# Fitting an antibody to an AsnC/Lrp ligand-binding domain

How does an antibody grip a surface where acidic side chains, an arginine, exposed backbone and small nonpolar patches lie side by side? Covering the nonpolar parts is favorable, but polar groups stripped of water need new partners. That is the problem posed by this target, a transcription regulator AsnC/Lrp ligand binding domain-containing protein.

Target sequence: MITAFVLIKTDASRIPETAEEISAIEGISEVYSVTGEWDLIAVARVAQHEDLADVIADKLSKVPAVVHTTTHIAFRAYSQHDLDAAFALGFEE

Starting antibody Fv: VH: EVQLVQSGAEVKKPGSSVKVSCKASGGIFRNLIISWVRQAPGQGLEWMGVINNYYGTTNYAQKFQGRVTITADESTSTAYMELSSLRSEDTAVYYCARQQRLDYSLSSWGQGTLVTVSS VL: NFMLTQPHSVSESPGKTVTISCTRSSGKIQYSAVQWYQQRPGSAPTTVIYEFDERPSGVPDRFSGSIDSSSNSASLTISGLKTEDEADYYCQSVYNANRELVFGGGTKLTVL

The two are predicted to dock like this:
């Protein structure tokens, strides 16, 4: 499983509509409206690195209101599956 | 680790409703996402719906839309699934399960609650 | 939505290897995580594989998962079969458009 964070600049008048359109793309698990210089952050989760090109370059970047993107590919994910198994005593609070 | 303990078996008549409880322990209840899955005798697993406890938001499988209601009570750390207008085809074991946020996996399962619908 | 198709049953001898397939009818298998659950008779399911190929803590490494994008399928492989592996196995994924969970029909594994 490959996880990537896509930082997205959109047309400011269309942020909610653009977020909904991006969230419907296969391979996009979540979309957040954020503060700061970026408008949206999308989380892409795909089987292999090659699959990111299909999701980001072929679909997400072609959404009409998307102006600019920057992609950060995660090296390692610290998931609740591993944390629950390894640190069960630390999460009861 | 999160543990899920469900209410006991129930026998219901056609046309009535059933409400199954799912008590969570070993985690922070508000942070849990709880899915409901049923299994008719000799059949496979069928997803019914989910509640995100943090926001109180629900998502129901289209097949059960209008008949299922999923709720959560933070004060008792308990999620509930209510299925109305019961039919004999609703005879099944009903499971609650903790859903993981990003991969939609069901990581911890309740023991199951048998609901029998008969005249 | 889509369907996940599994063989109804598979069987093999102790010590051997089996592979259980899970074929997605529409959309691409690689765009939604695939999980595998083991269910023994009278018991709740337990996770043996999540996110295509990850094992939860406590699951033996003789359980492995894989995908094949060309056949649009995921596979559960169990090597070194033990009689305790006799169970029903379900694959599961999500329909991204509405976040609905979809289960395969299940596969009965018999260890002879």
């Amino acid at each position: 499983m490959i996880t990537a964070f896509v930082l997205i600049k959109t047309d400011a008048s269309r942020i909610p509509e653009t977020a909904e359109e991006i969230s419907a793309i296969e391979g996009i698990s979540e979309v957040y409206s954020v503060t700061g210089e970026w408008d949206l952050i999308a989380v892409a989760r795909v089987a292999q690195h090659e699959d990111l090109a299909d999701v980001i370059a072929d679909k997400l970047s072609k959404v009409p209101a998307v102006v600019h993107t920057t992609t950060h590919i995660a090296f390692r994910a610290y998931s609740q599956h591993d944390l629950d198994a390894a640190f069960a005593l630390g999460f009861e609070e | 680790e999160v543990q899920l303990v469900q209410s006991g078996a129930e026998v219901k008549k056609p046309g009535s409703s059933v409400k199954v409880s799912c008590k969570a322990s070993g985690g922070i209840f508000r942070n849990l996402i709880i899915s409901w899955v049923r299994q008719a005798p000799g059949q496979g697993l069928e997803w019914m719906g989910v509640i995100n406890n943090y926001y109180g938001t629900t998502n129901y499988a289209q097949k059960f839309q209008g008949r299922v209601t999923i709720t959560a009570d933070e004060s008792t750390s308990t999620a509930y699934m209510e299925l109305s207008s019961l039919r004999s085809e609703d005879t099944a074991v009903y499971y609650c399960a903790r859903q993981q946020r990003l991969d939609y996996s069901l990581s911890s399962w309740g023991q199951g609650t048998l609901v029998t619908v008969s005249s | 939505n889509f369907m996940l198709t599994q063989p109804h049953s598979v069987s093999e001898s102790p010590g051997k290897t089996v592979t259980i397939s899970c074929t997605r009818s529409s959309g691409k298998i690689q765009y939604s995580a695939v999980q595998w659950y083991q269910q023994r008779p009278g018991s709740a399911p337990t996770t043996v594989i999540y996110e295509f190929d990850e094992r939860p803590s406590g699951v033996p490494d003789r359980f492995s998962g894989s995908i094949d994008s060309s056949s649009n399928s995921a596979s559960l492989t169990i090597s070194g079969l033990k009689t305790e592996d006799e169970a029903d196995y379900y694959c599961q994924s999500v329909y991204n458009a509405n976040r609905e969970l979809v289960f395969g029909g299940g596969t009965k594994l018999t260890v002879l």

Every structure and ranking here comes from computation, and none reflects a measured affinity. Antibody residues carry VH or VL and are numbered sequentially along each chain; residues without a prefix belong to the target. Each design is built on and compared with the baseline, the best design so far.

## The light-chain loops

VL Y31 lies against E26, G27, V46, D51 and V55 and hydrogen-bonds to D54, while VL F52 covers M1 and A47. What does VL Y31->Q + VL F52->Y do?

It comes out about level in the prediction, so the baseline stays. Glutamine gives up V46 but keeps the D54 bond and pairs backbones with G27, and tyrosine keeps the phenylalanine's contacts. A ring at VL 31 seems dispensable.

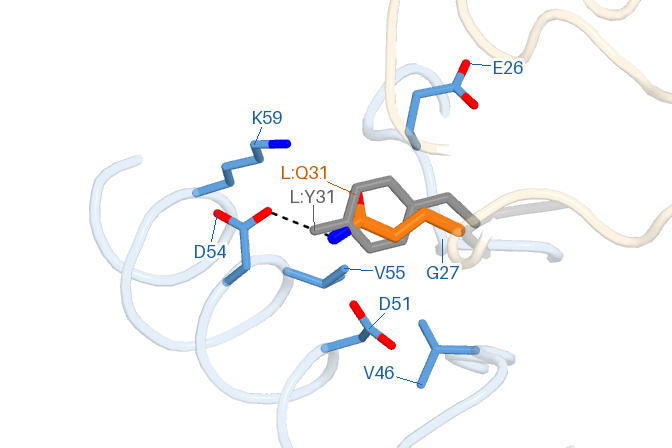
VL Y31->Q beside target E26, G27, D54 and V55, with the old side chain gray, the new one orange and target residues blue. The close-ups each come from a single predicted structure, whose polar contacts are dashed; some don't hold up in repeat predictions, and the text doesn't count them.

What about VL F52->Y + VL R99->K, pairing the same ring change with replacement of an arginine bonded to the S23 and S29 backbone?

This design comes out ahead and becomes the baseline. Tyrosine again covers M1 and A47, and lysine adds a bond to the I28 backbone. Its compact ammonium group may fit these carbonyls better, although neither mutation is tested alone.

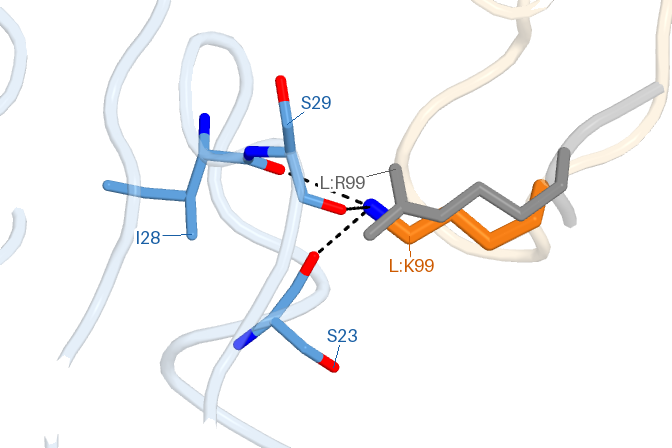
VL R99->K with target S23, I28 and S29.

VH S105 hydrogen-bonds to H81, and VL Y31 still reaches D54 across the valine patch. How does VH S105->V + VL Y31->L fare?

The prediction puts it ahead, and both mutations carry forward. Both hydrogen bonds go, but leucine retains E26, G27, V46 and V55, and VL K28 forms a salt bridge with D54. Plausibly, leucine suits the valines while lysine serves the acid.

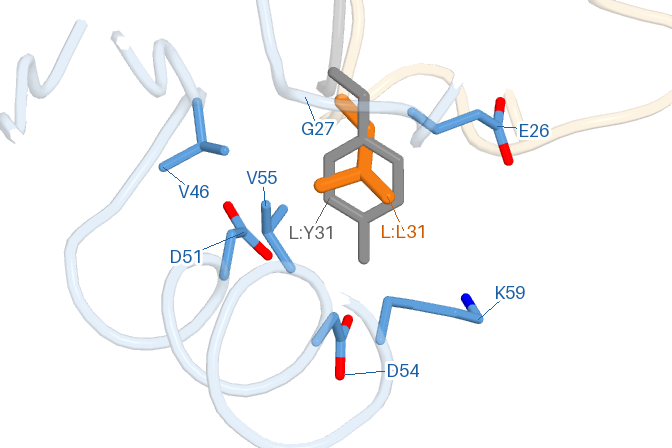
VL Y31->L among target E26, V46, D54 and V55.

VL N96 touches E26 and bonds to the backbone of S23, I25 and I28; VL K99 also bonds to S23 and I28. What follows from VL N96->M + VL K99->L?

The design comes out far behind, with no reliable placement on the target. Neither new side chain can donate a hydrogen bond, which probably leaves this stretch of backbone unsatisfied.

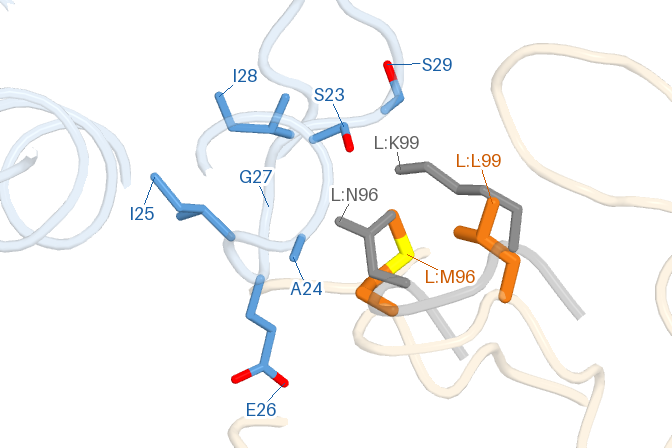
VL N96->M + VL K99->L along target S23 through S29.

VH S108 has no lasting target contact, and VL A33 only grazes M1. Does VH S108->D + VL A33->M matter?

The result is about level, and neither is kept. Aspartate finds no partner, while methionine rests against M1 and R45. Added contact alone evidently need not improve a design.

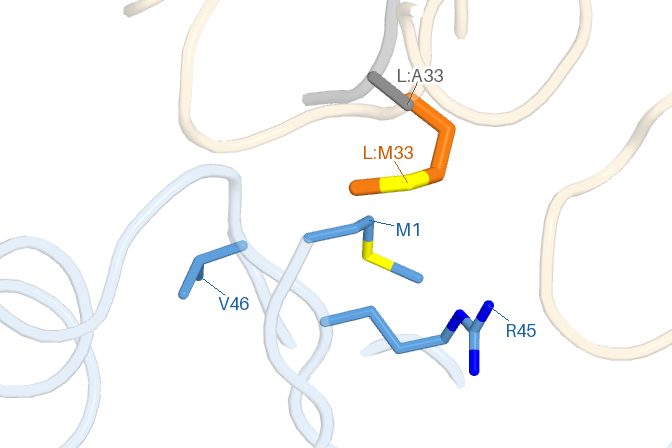
VL A33->M near target M1, R45 and V46.

## CDR-H3 and the surroundings of R45

VH R101 forms a salt bridge with E30 and bonds to Y32, VH S107 has no steady partner, and VL E51 meets M1 and R45. Where does VH R101->G + VH S107->P + VL E51->D land?

It comes out ahead in the prediction, and all three enter the baseline. Glycine merely brushes S29 and E30, proline stays off the target, and aspartate keeps M1 and the R45 salt bridge. VH L102 gains V43, and VL K99 bonds to the S29 backbone. A reshaped CDR-H3 or the shorter acid may seat the antibody well enough to offset the lost arginine.

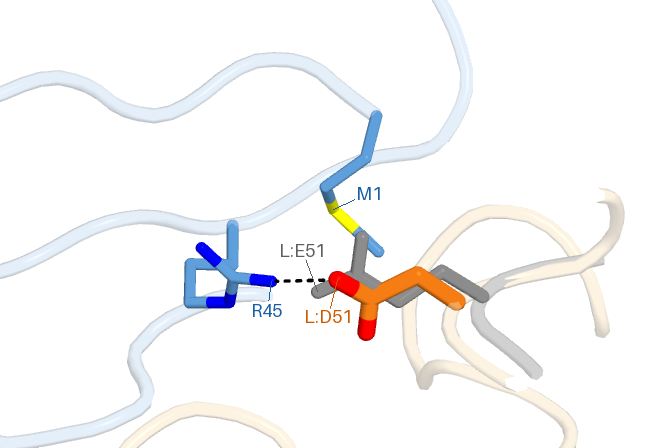
VL E51->D facing target M1 and R45.

VH Q100 grazes H81, VL Q30 pairs backbones with A47 and leans on target D51, and VL D51 holds R45. What happens with VH Q100->D + VL Q30->G + VL D51->E?

This one falls far behind. The new aspartate reaches L83 and glutamate keeps the salt bridge, but glycine loses target D51. VH L102 and VH Y104 also release S29, suggesting that CDR-H3 has moved out of a favorable position.

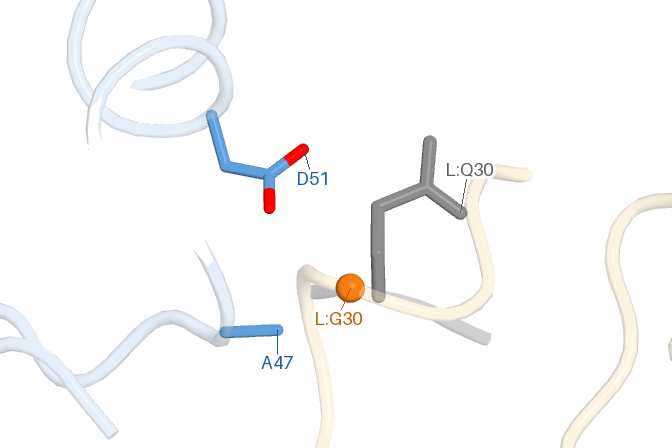
VL Q30->G beside target A47 and D51.

How does VL D51->M + VL P56->F compare, replacing the acid at M1 and R45 and a proline with no steady contact?

It comes out far behind. Methionine touches both residues but cannot form the salt bridge, phenylalanine finds no partner, and VL Y52 slips off M1. Covering R45 without balancing its charge is a likely cost.

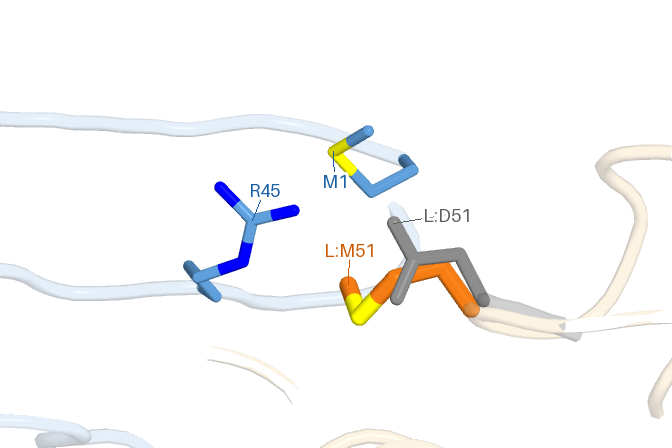
VL D51->M with target M1 and R45.

## The E26 loop and the M1 patch

VH P107 stays off the target, whereas VL N96 bonds to the backbone around E26. What is the effect of VH P107->V + VL N96->R?

The prediction places it behind. Valine adds no contact, and arginine touches E26 and bonds to S29, abandoning asparagine's backbone bonds. It may be too long for that niche.

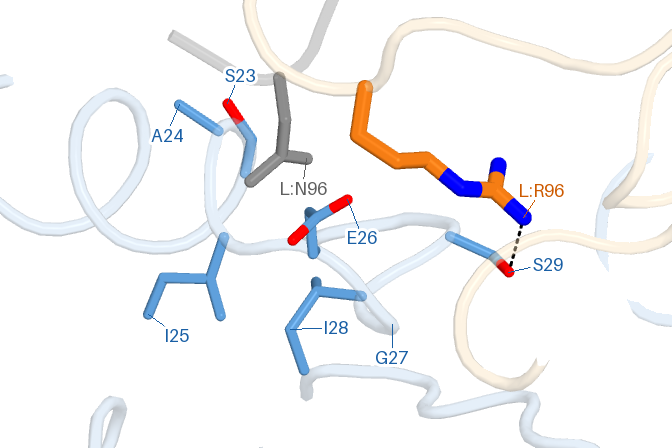
VL N96->R along target S23 through S29.

VH R98 only brushes H81, as VL G27 does E26. What does VH R98->Q + VL G27->H bring?

The pair comes out behind. Glutamine leaves H81, and histidine settles against E26, whose hydrogen bond passes from the VL K28 backbone to that of VL N96. Replacing glycine may distort CDR-L1, though the contacts offer no clear cause.

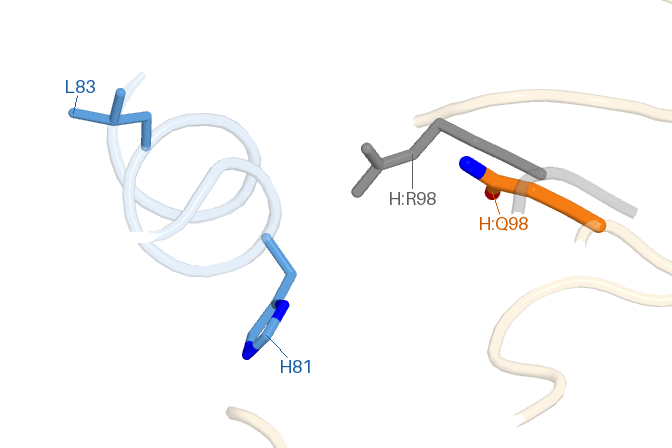
VH R98->Q near target H81 and L83.

VL Y52 covers M1 and A47, and VL S57 has no regular partner. How does VL Y52->G + VL S57->N rank?

It lands far behind the baseline. Neither new residue holds the target, VL K28 loses its bridge to D54, and VL Q30 leaves target D51. The ring probably supports neighboring contacts as well as its own.

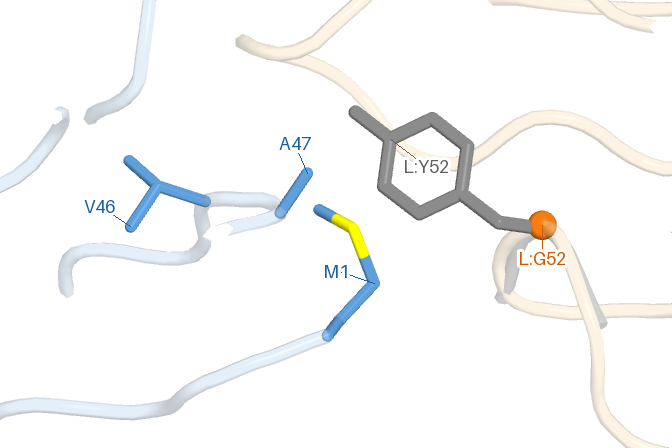
VL Y52->G by target M1, V46 and A47.

## CDR-H3 alongside CDR-L1 and CDR-L2

VH Y55 skims Y32, VH P107 lacks a partner, and VL Q30 meets target A47 and D51. What comes of VH Y55->M + VH P107->Y + VL Q30->L?

In the prediction it comes out far behind. Methionine loses Y32, tyrosine reaches H81, and leucine keeps both of glutamine's partners. These contacts explain little; losing proline or setting a nonpolar group beside an acid could contribute.

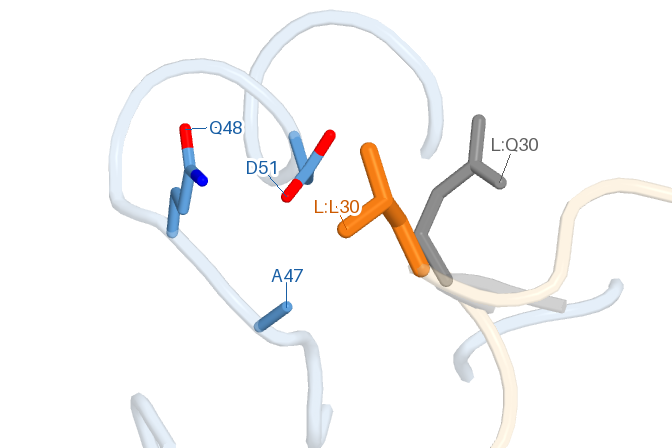
VL Q30->L with target A47, Q48 and D51.

What if VH P107->V + VL Y52->V replaces that proline and the ring over M1 and A47?

The design comes out behind. VH V107 grazes L83, VL V52 touches only M1, and VL N96 loses its backbone bonds. Valine seems too small to span the patch.

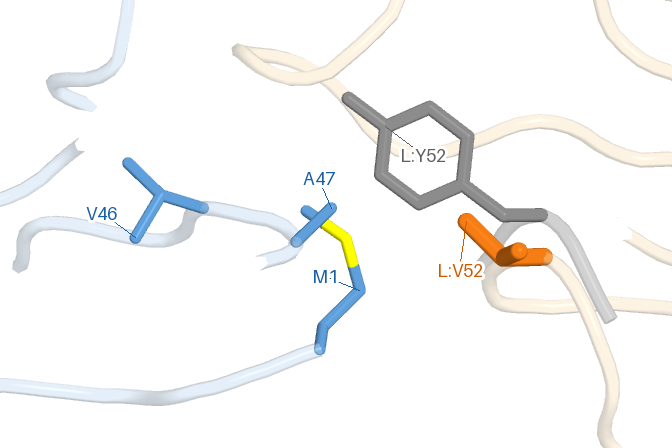
VL Y52->V near target M1, V46 and A47.

VH Q100 and VH D103 lightly touch H81 and R45 respectively, while VL D51 pairs with R45. Where does VH Q100->N + VH D103->E + VL D51->I finish?

It finishes far behind in the prediction. Both new VH residues reach L83 and glutamate bridges to R45, but isoleucine keeps only M1. VH L102 loses V43, and VL Y52 loses M1. An acid supplied from CDR-H3 apparently does not make up for these changes.

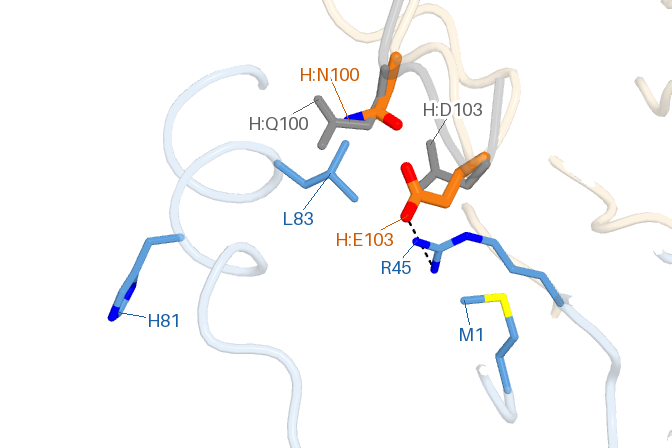
VH Q100->N + VH D103->E with target R45, H81 and L83.

How does VH P107->S + VL Q30->G do, changing the noncontacting proline and the glutamine at target A47 and D51?

It comes out behind. Serine has no steady contact, glycine keeps the A47 backbone bond but loses target D51, and VL L31 leaves V46. Both loops may become too flexible.

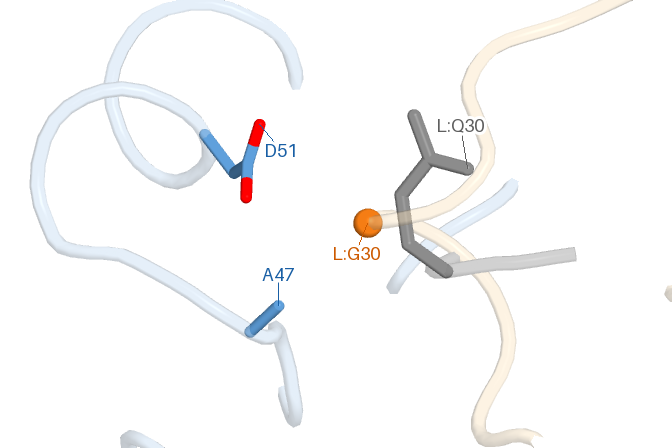
VL Q30->G next to target A47 and D51.

VH L102 bonds through its backbone to S29 and rests on E30 and V43, VH D103 skims R45, and VL Y52 covers M1 and A47. What does VH L102->K + VH D103->S + VL Y52->T yield?

The prediction leaves it far behind. Lysine trades leucine's contacts for a backbone bond to R45, serine still just skims R45, and threonine misses A47. Lost nonpolar packing on both chains is a plausible reason.

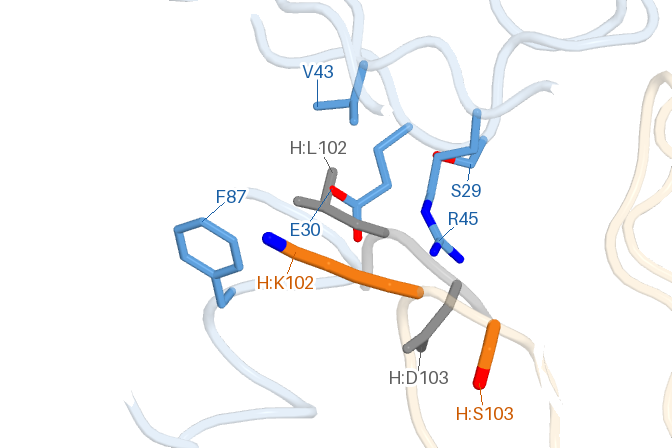
VH L102->K + VH D103->S among target S29, E30, V43 and R45.

## The whole interface

The best design comes out far ahead of the start, with moderate confidence in its predicted interface. It carries VH R101->G + VH S105->V + VH S107->P + VL Y31->L + VL E51->D + VL F52->Y + VL R99->K.

Its sequence: VH: EVQLVQSGAEVKKPGSSVKVSCKASGGIFRNLIISWVRQAPGQGLEWMGVINNYYGTTNYAQKFQGRVTITADESTSTAYMELSSLRSEDTAVYYCARQQGLDYVLPSWGQGTLVTVSS VL: NFMLTQPHSVSESPGKTVTISCTRSSGKIQLSAVQWYQQRPGSAPTTVIYDYDERPSGVPDRFSGSIDSSSNSASLTISGLKTEDEADYYCQSVYNANKELVFGGGTKLTVL

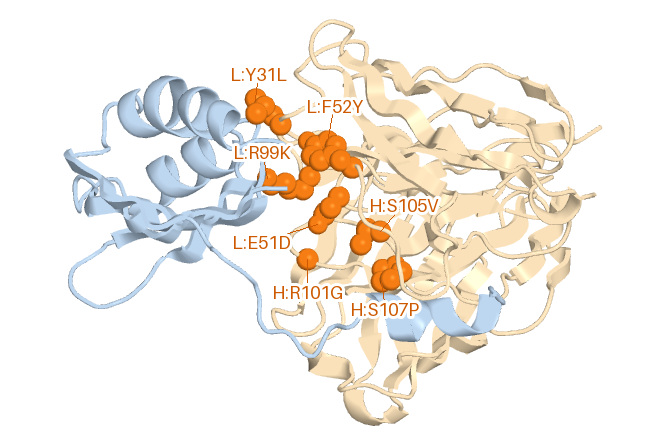
The final complex, with the target pale blue, the antibody pale orange and side chains that differ from the start as orange spheres.

Because the mutations come in groups, preferences at single positions remain inferences. The predictions favor hydrogen-bond donors, VL N96 and VL K99, for the backbone between S23 and S29. They favor matched charges, with VL D51 at R45, VL K28 at D54 and VL R24 at E26. Nonpolar cover comes from VL L31 on V46 and V55, an aromatic ring at VL 52 over M1 and A47, and VH L102 on V43, in a loop containing VH G101 and VH P107. VL Q30 supplies a polar neighbor for target D51.

The predictions argue against nonpolar replacements for the CDR-L3 donors or the VL 51 acid, small residues at VL 52, glycine or leucine at VL 30, and new CDR-H3 contacts gained at the expense of S29 and V43.